# Fitting an antibody to a thioredoxin surface

How do you grip a surface where acidic side chains and exposed backbone sit beside nonpolar rings? Covering the rings can pay, but every polar group that loses its water needs a new partner. We face this problem with an antibody Fv against thioredoxin from Hoyosellaceae. All structures and binding effects here are computed, and would take experiments to confirm.

Our target: MPAIAQVGNSDFWTKVRDSEAAAIVEFWGPWCGLCRAFTPTLEQFAEDNASQLHVFGVHVGNEPDIAAEYGVTSTPTTLVFHQGKVVRTMKGVRSRAELDAELAEFL

Our starting antibody: VH: EVQLVQSGAELKKPGESLKISCKASGYDFTRRLIVWVRQMPGEGLEWMGSIYPRSSVTRYSLSFEGRVTFSVDKSTTTAYLQWSSLKVSDSAIYYCARFGKTKKGTTLLDPWGQGTLVTVSS VL: DIVMTQSPSSLSASVGDRVTITCRASQSIYNLLNWYQQKPGKAPKVLIYAATNLQSGIPSRFSGSGSGSHFTLTISSLQPEDFATYYCQELKKVNVVTFGQGTKVEIK

Folding the sequences together gives this model.
Amino acid sequence: MPAIAQVGNSDFWTKVRDSEAAAIVEFWGPWCGLCRAFTPTLEQFAEDNASQLHVFGVHVGNEPDIAAEYGVTSTPTTLVFHQGKVVRTMKGVRSRAELDAELAEFL
Amino acid sequence: EVQLVQSGAELKKPGESLKISCKASGYDFTRRLIVWVRQMPGEGLEWMGSIYPRSSVTRYSLSFEGRVTFSVDKSTTTAYLQWSSLKVSDSAIYYCARFGKTKKGTTLLDPWGQGTLVTVSS
Amino acid sequence: DIVMTQSPSSLSASVGDRVTITCRASQSIYNLLNWYQQKPGKAPKVLIYAATNLQSGIPSRFSGSGSGSHFTLTISSLQPEDFATYYCQELKKVNVVTFGQGTKVEIK
């Protein structure tokens, strides 16, 4: 299973904001227990849907400015970007079924 | 050398407006949040909120929302804290501080400005 | 919201004493705790970050320990210049800051 690609100040804008496909962005921190519980689910979701959408991570300790830009106050928080705009906000852990349902229109 | 230099002490009367400043130097001002902290006489440190200079996005603590305004001027690398109408209960020392990044991928407040004493009395 | 509680509120100690200050969080904050020192009339400065890491330029008599919800700051041999108020600060909520109420250390 491929690890979720990490983005930061140098590549967030081109890989996330400029993407034609939907970009799913998990805001996380290595100390976050809920993130460790959620990440395997998100990794599998990303692998299964790699031809339809992109999945990225933002480490909130390394990228506090990106977190501030999008009003992220807790981890995990997952934002869905489409055509340069946030179109979904998911706070907390999601099951695979919940991810599939929430993101169905991008699949 | 990263520095935050705050404007000088203020003596004001209730009902007057006030804008105090925090001049940043030695780093890219647009890439780090500025935090405002109040310390009332003889009391502890109290987070008021933050501003992200690049976009001017603000976060206020519930205690201060609607009571103060944060702003920035990117051309002078200066953050501002502002009251439209001061109260005697606003008498305190006000600090600015920068959200810094640690070697462990966490954050801390470093550096701090020297503080601005605001005294509001009739 | 996360409540940070320090103890004691104040203490008096002699030069050379070992001083321990505790900080409790109302929920687990992992290791996301910093310690600050504020001397009278001065701005705070960071001593310890991520619970246990000594900031550059801080004397080795300062150390931090703990994780989860219980943390300690220790001064192994108190010096006259350590007269100050000490604050813990959590950062579990992204870009949101909560301070403990402070512990004043007075030198006898």

Numbering runs sequentially along each chain. Each candidate makes one replacement in the template, our best design so far, and is compared with it.

## Heavy-chain Arg31His

We begin in CDR-H1 with Arg31His. The starting antibody cannot be placed reliably on the target, so the arginine's partners are unknown. Predicted binding is reduced. Placement stays uncertain, leaving no contacts to explain why.

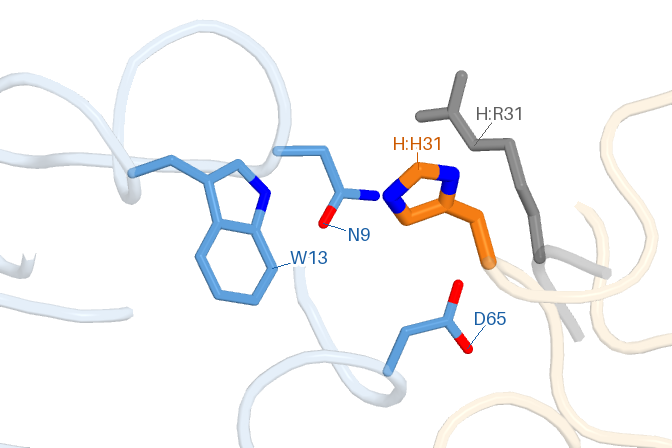
Heavy-chain Arg31His, with the old side chain gray, the new one orange, and target Asn9, Trp13 and Asp65 blue. The close-ups each come from a single predicted structure, whose polar contacts are dashed; the discussion ignores those that don't recur across predictions.

## Heavy-chain Gly105Leu

In CDR-H3, Gly105Leu replaces a flexible glycine whose contacts are also unknown. Computed binding goes down. Lost loop flexibility could matter, but we have no dependable structure to check.

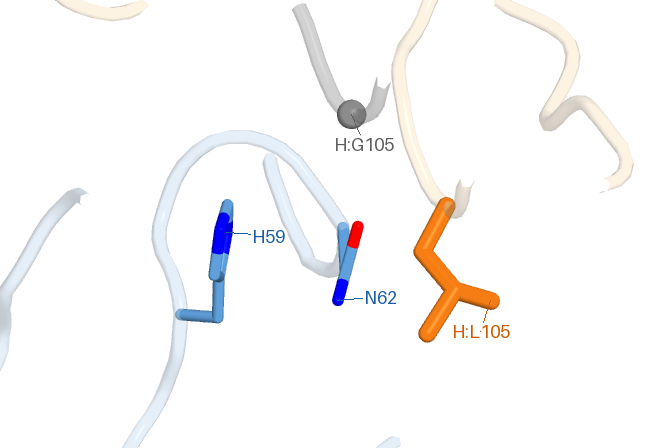
Heavy-chain Gly105Leu with target His59 and Asn62.

## Light-chain Val94Asp

Val94Asp puts a charge in CDR-L3, where the valine has no assignable partners. This candidate underperforms in silico. Its docking remains unresolved, though aspartate is generally costly to bury.

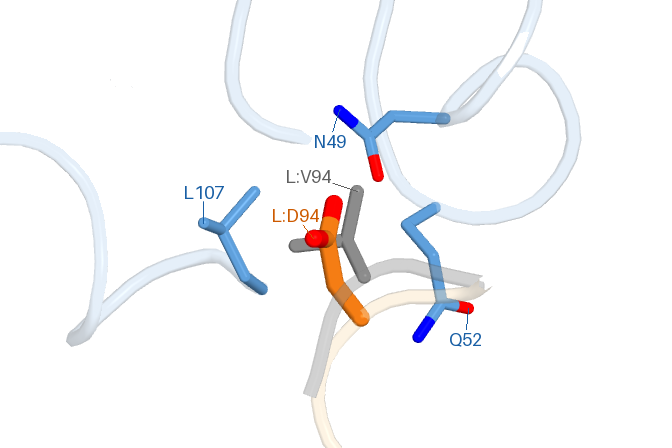
Light-chain Val94Asp, the old binder laid onto the new pose, with target Asn49, Gln52 and Leu107.

## Light-chain Asn31Phe

Asn31Phe trades a CDR-L1 amide, its contacts undefined, for an aromatic ring. Predicted binding is reduced, and no trustworthy interface emerges to explain it.

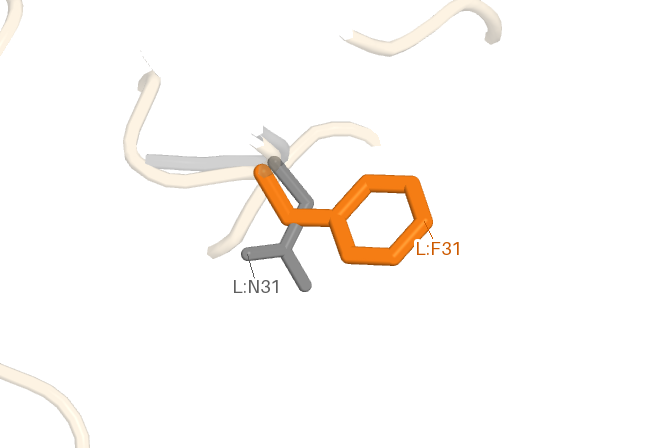
Light-chain Asn31Phe, the old binder laid onto the new pose, with no target residue close enough to draw.

## Heavy-chain Arg54Met

Arg54Met keeps a long side chain in CDR-H2 but removes its charge, again with no known partner. Computed binding goes down. The complex is too uncertain to interpret, and our starting antibody remains the template.

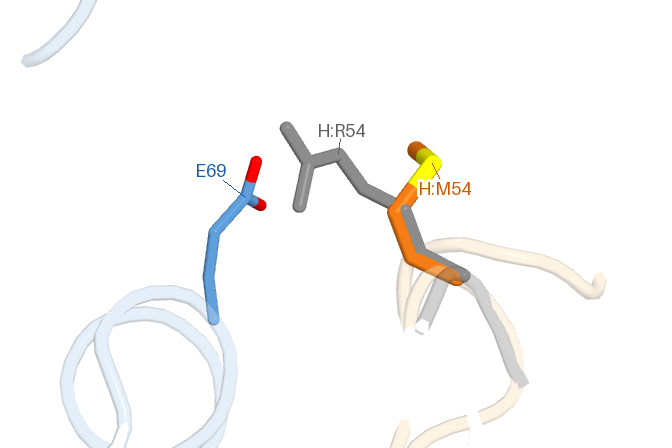
Heavy-chain Arg54Met, the old binder laid onto the new pose, with target Glu69.

## Heavy-chain Val57Asn

In the same loop, Val57Asn puts an amide in place of a valine whose contacts are unknown. Predicted binding is improved. We now have a credible complex, in which the asparagine hydrogen-bonds to the backbone of target Ala68. Valine's side chain cannot make that bond, which may help fix the antibody's orientation. We carry this replacement forward.

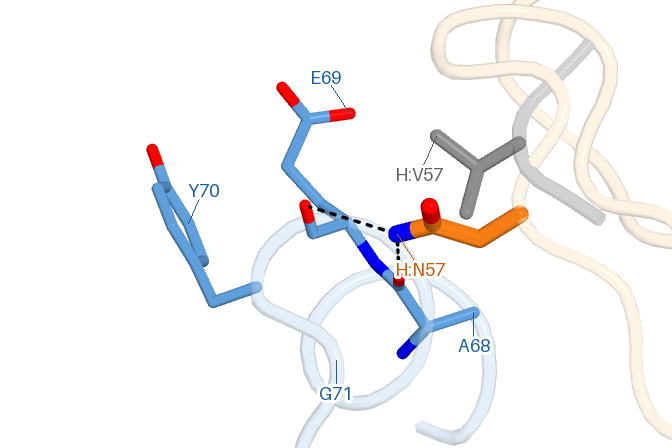
Heavy-chain Val57Asn with target Ala68, Glu69, Tyr70 and Gly71.

## Heavy-chain Phe99Leu

Phe99Leu removes a CDR-H3 ring that rests against target Pro64. Predicted binding is essentially unchanged. Leucine meets the same proline, and heavy-chain Lys101 gains a hydrogen bond to the backbone of target Asn62. Aromaticity seems dispensable for this contact, but the template keeps phenylalanine.

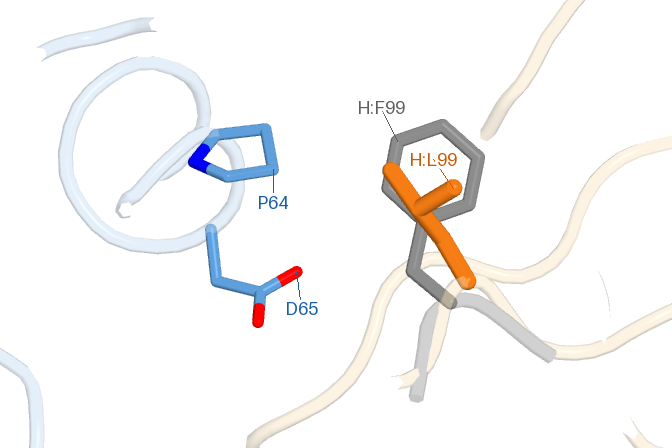
Heavy-chain Phe99Leu with target Pro64 and Asp65.

## Light-chain Asn95Ser

Asn95Ser shortens a CDR-L3 residue that lies against target Pro64 and hydrogen-bonds to its backbone. Computed binding goes down sharply, and the antibody loses its reliable placement. Serine is probably too short to do both jobs.

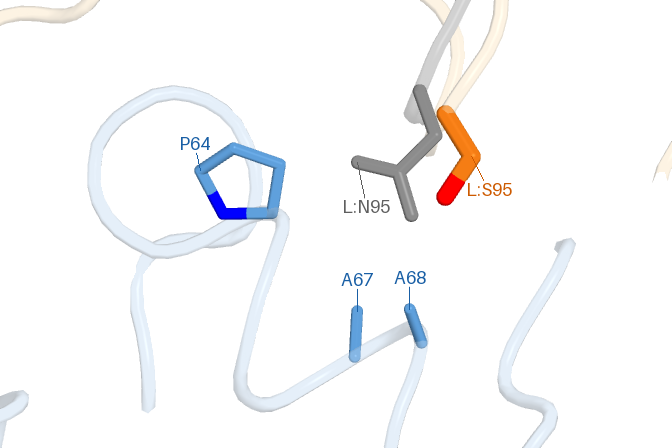
Light-chain Asn95Ser with target Pro64, Ala67 and Ala68.

## Heavy-chain Tyr52Arg

Now consider Tyr52Arg in CDR-H2, where tyrosine lies across target Asp65, Ala68 and Glu69. The candidate underperforms badly in silico, with no well-defined complex. Despite its negative charge, this helix appears to favor a broad ring here over a flexible cation.

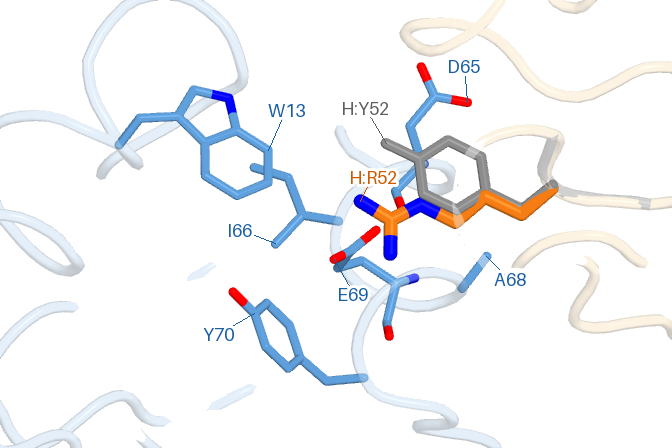
Heavy-chain Tyr52Arg, the variant laid onto the earlier pose, with target residues including Asp65, Ala68 and Glu69.

## Light-chain Tyr30Glu

Tyr30Glu replaces a CDR-L1 tyrosine that contacts target Pro30 and Trp31 and hydrogen-bonds to the backbone of both. Predicted binding is greatly improved, and this becomes our template.

Glutamate still touches target Pro30 and now hydrogen-bonds to target His59. Heavy-chain Lys101 and Thr107 gain hydrogen bonds to the backbone of target Asn62. Light-chain Leu32 reaches target Pro30, while light-chain Lys92 loses its packing against target Trp31. A carboxylate suits a histidine partner, and the smaller side chain may let both chains settle more favorably.

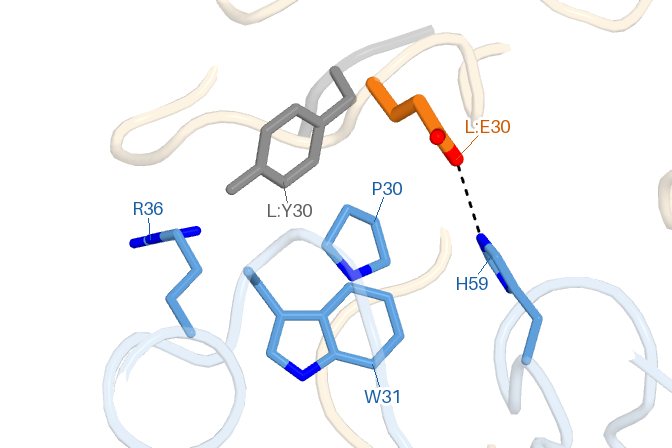
Light-chain Tyr30Glu with target Pro30, Trp31, Arg36 and His59.

## Light-chain Val94Ser

Val94Ser changes a CDR-L3 valine that now nestles against target Val60, Thr73 and Ser74. Computed binding goes down steeply, and docking becomes uncertain. Together with the earlier aspartate, this suggests that the position needs nonpolar bulk.

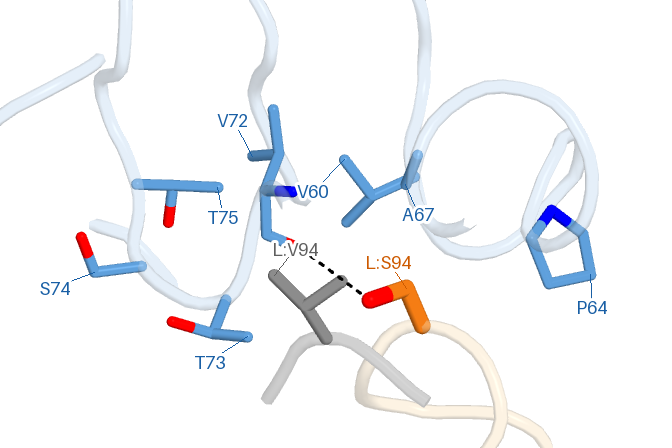
Light-chain Val94Ser with target residues including Val60, Thr73 and Ser74.

## Light-chain Leu91Asp

Also in CDR-L3, Leu91Asp replaces the leucine covering target Gly61. Predicted binding is greatly reduced, and we can no longer assign contacts. Glycine leaves room for close packing, and a carboxylate there would probably shed water without adequate compensation.

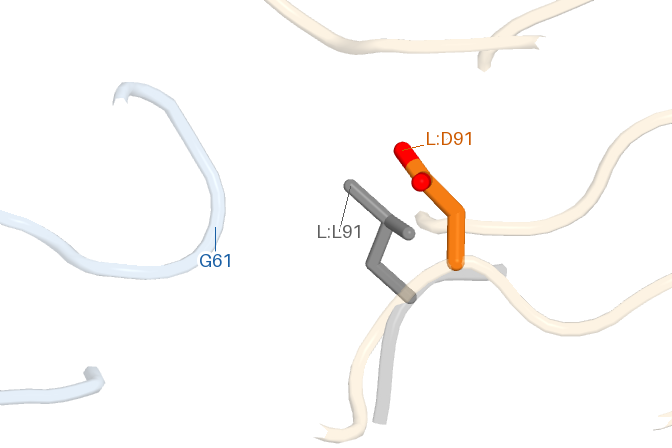
Light-chain Leu91Asp with target Gly61.

## Light-chain Leu32His

Leu32His brings a polar ring to CDR-L1, where leucine touches target Pro30, Trp31 and His59. Computed binding stays about level. The new histidine sits against target His59 and Gly61 and hydrogen-bonds to target Asn62. Heavy-chain Thr107 trades its hydrogen bond to that asparagine's backbone for packing, and light-chain Ile2 meets target Trp31. Gains and losses apparently cancel, and we keep leucine.

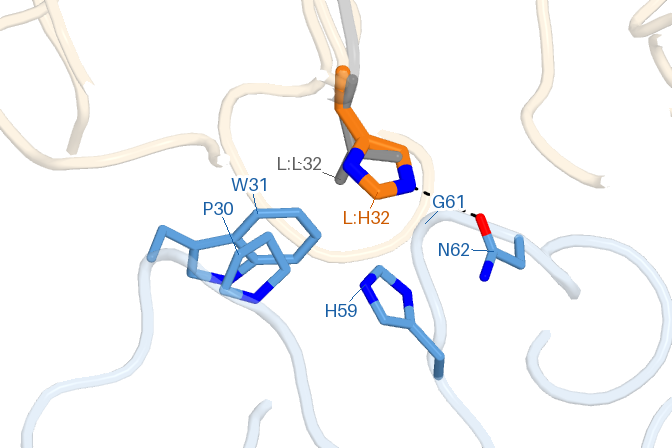
Light-chain Leu32His with target Pro30, Trp31, His59, Gly61 and Asn62.

## Light-chain Asn95Glu

Asn95Glu puts a longer, acidic side chain where asparagine touches target Pro64 and bonds to its backbone. This candidate underperforms in silico by a wide margin. Glutamate contacts target Ala68 instead. Heavy-chain Thr107 loses its hydrogen bond to the backbone of target Gly61, and light-chain Val94 leaves target Ser74, although the backbone of heavy-chain Leu33 gains a bond to target Asp65. Glutamate cannot donate a hydrogen bond to a carbonyl. Recalling serine, we infer that both donor chemistry and reach matter.

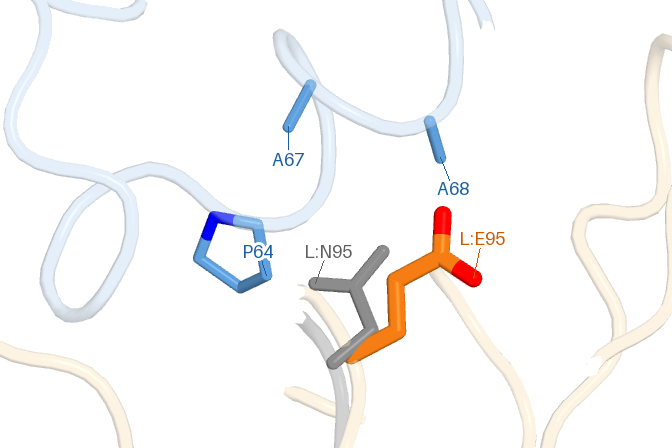
Light-chain Asn95Glu with target Pro64, Ala67 and Ala68.

## Heavy-chain Phe99Trp

Phe99Trp enlarges the CDR-H3 ring resting on target Pro64. Computed binding goes up, and we adopt the replacement. Tryptophan keeps the proline contact, and the backbone of light-chain Lys92 gains a hydrogen bond to target Trp31. Heavy-chain Thr107 switches from hydrogen bonding to packing at target Asn62, and heavy-chain Arg54 loses its packing against target Glu69. Since leucine matches phenylalanine, size alone is an incomplete explanation. The indole may cover the proline better, or help through these wider adjustments.

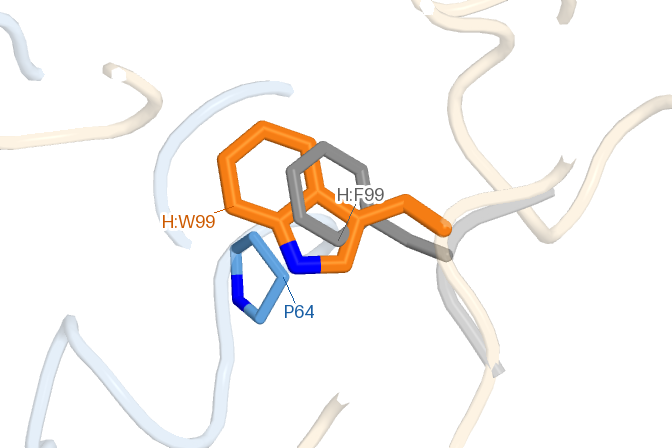
Heavy-chain Phe99Trp with target Pro64.

## Light-chain Lys92Ser

Lys92Ser trims a CDR-L3 residue whose backbone hydrogen-bonds to target Trp31. Predicted binding is about unchanged. The bond survives, while heavy-chain Arg54 regains packing against target Glu69 and light-chain Ile2 touches target Trp31. A bond made through the binder's backbone plausibly depends little on its side chain. Lysine stays.

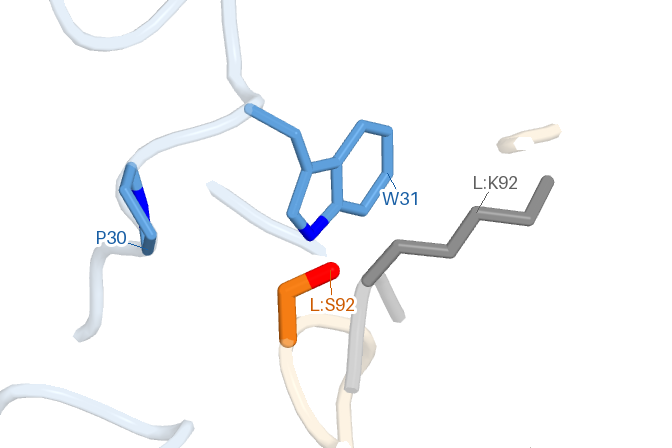
Light-chain Lys92Ser with target Pro30 and Trp31.

## Heavy-chain Leu33Phe

Leu33Phe enlarges a CDR-H1 residue seated against target Pro64, Asp65 and Ala68. Computed binding goes down markedly, and the complex is no longer reliably defined. The rigid ring may crowd a space that leucine already fills.

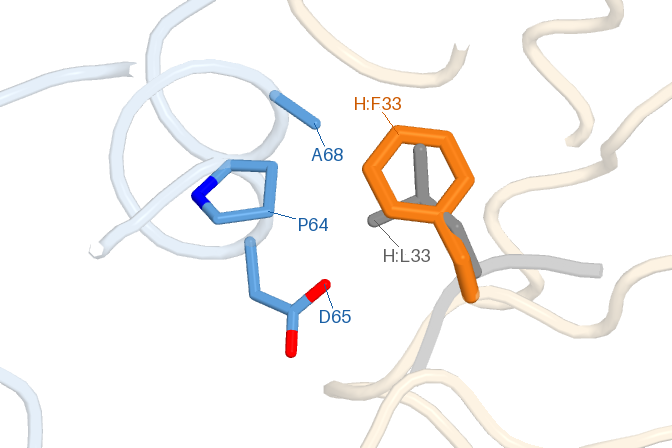
Heavy-chain Leu33Phe with target Pro64, Asp65 and Ala68.

## Heavy-chain Val57Asn/Phe99Trp with light-chain Tyr30Glu

Our best design carries these three replacements. It far outperforms the starting antibody in silico, and its interface is predicted with confidence.

Its sequence: VH: EVQLVQSGAELKKPGESLKISCKASGYDFTRRLIVWVRQMPGEGLEWMGSIYPRSSNTRYSLSFEGRVTFSVDKSTTTAYLQWSSLKVSDSAIYYCARWGKTKKGTTLLDPWGQGTLVTVSS VL: DIVMTQSPSSLSASVGDRVTITCRASQSIENLLNWYQQKPGKAPKVLIYAATNLQSGIPSRFSGSGSGSHFTLTISSLQPEDFATYYCQELKKVNVVTFGQGTKVEIK

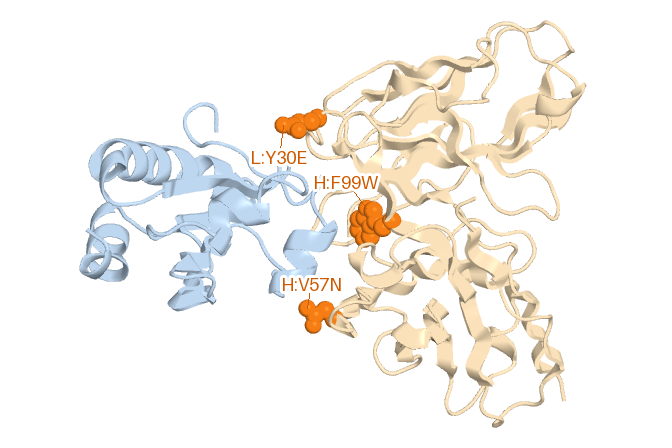
The whole final complex, target pale blue and binder pale orange, with heavy-chain Val57Asn/Phe99Trp and light-chain Tyr30Glu as orange spheres.

## What this target wants

The predictions favor surrounding target Pro64 with well-fitted side chains: tryptophan at heavy-chain 99, leucine at heavy-chain 33, and asparagine at light-chain 95 to bond with the proline's backbone. Nearby, they favor nonpolar light-chain Leu91 over target Gly61, and light-chain Val94 against target Val60, Thr73 and Ser74.

Along the helix, they favor the ring of heavy-chain Tyr52 and an amide at heavy-chain 57 that reaches the backbone of target Ala68. Heavy-chain Arg32, Arg54 and Lys101 form modelled salt bridges with target Asp65, Glu69 and Glu63, respectively, though no candidate isolates their value in this final interface. Near target His59, glutamate is preferred to tyrosine at light-chain 30. Light-chain 32 and 92 show some latitude.

What should we avoid? Predicted binding suffers with small polar or acidic residues at the nonpolar CDR-L3 contacts, a shorter or acidic residue at light-chain 95, a bulky ring at heavy-chain 33, and arginine at heavy-chain 52. On this surface, the predictions favor close fit and well-placed hydrogen bonds over simply adding size or opposite charge.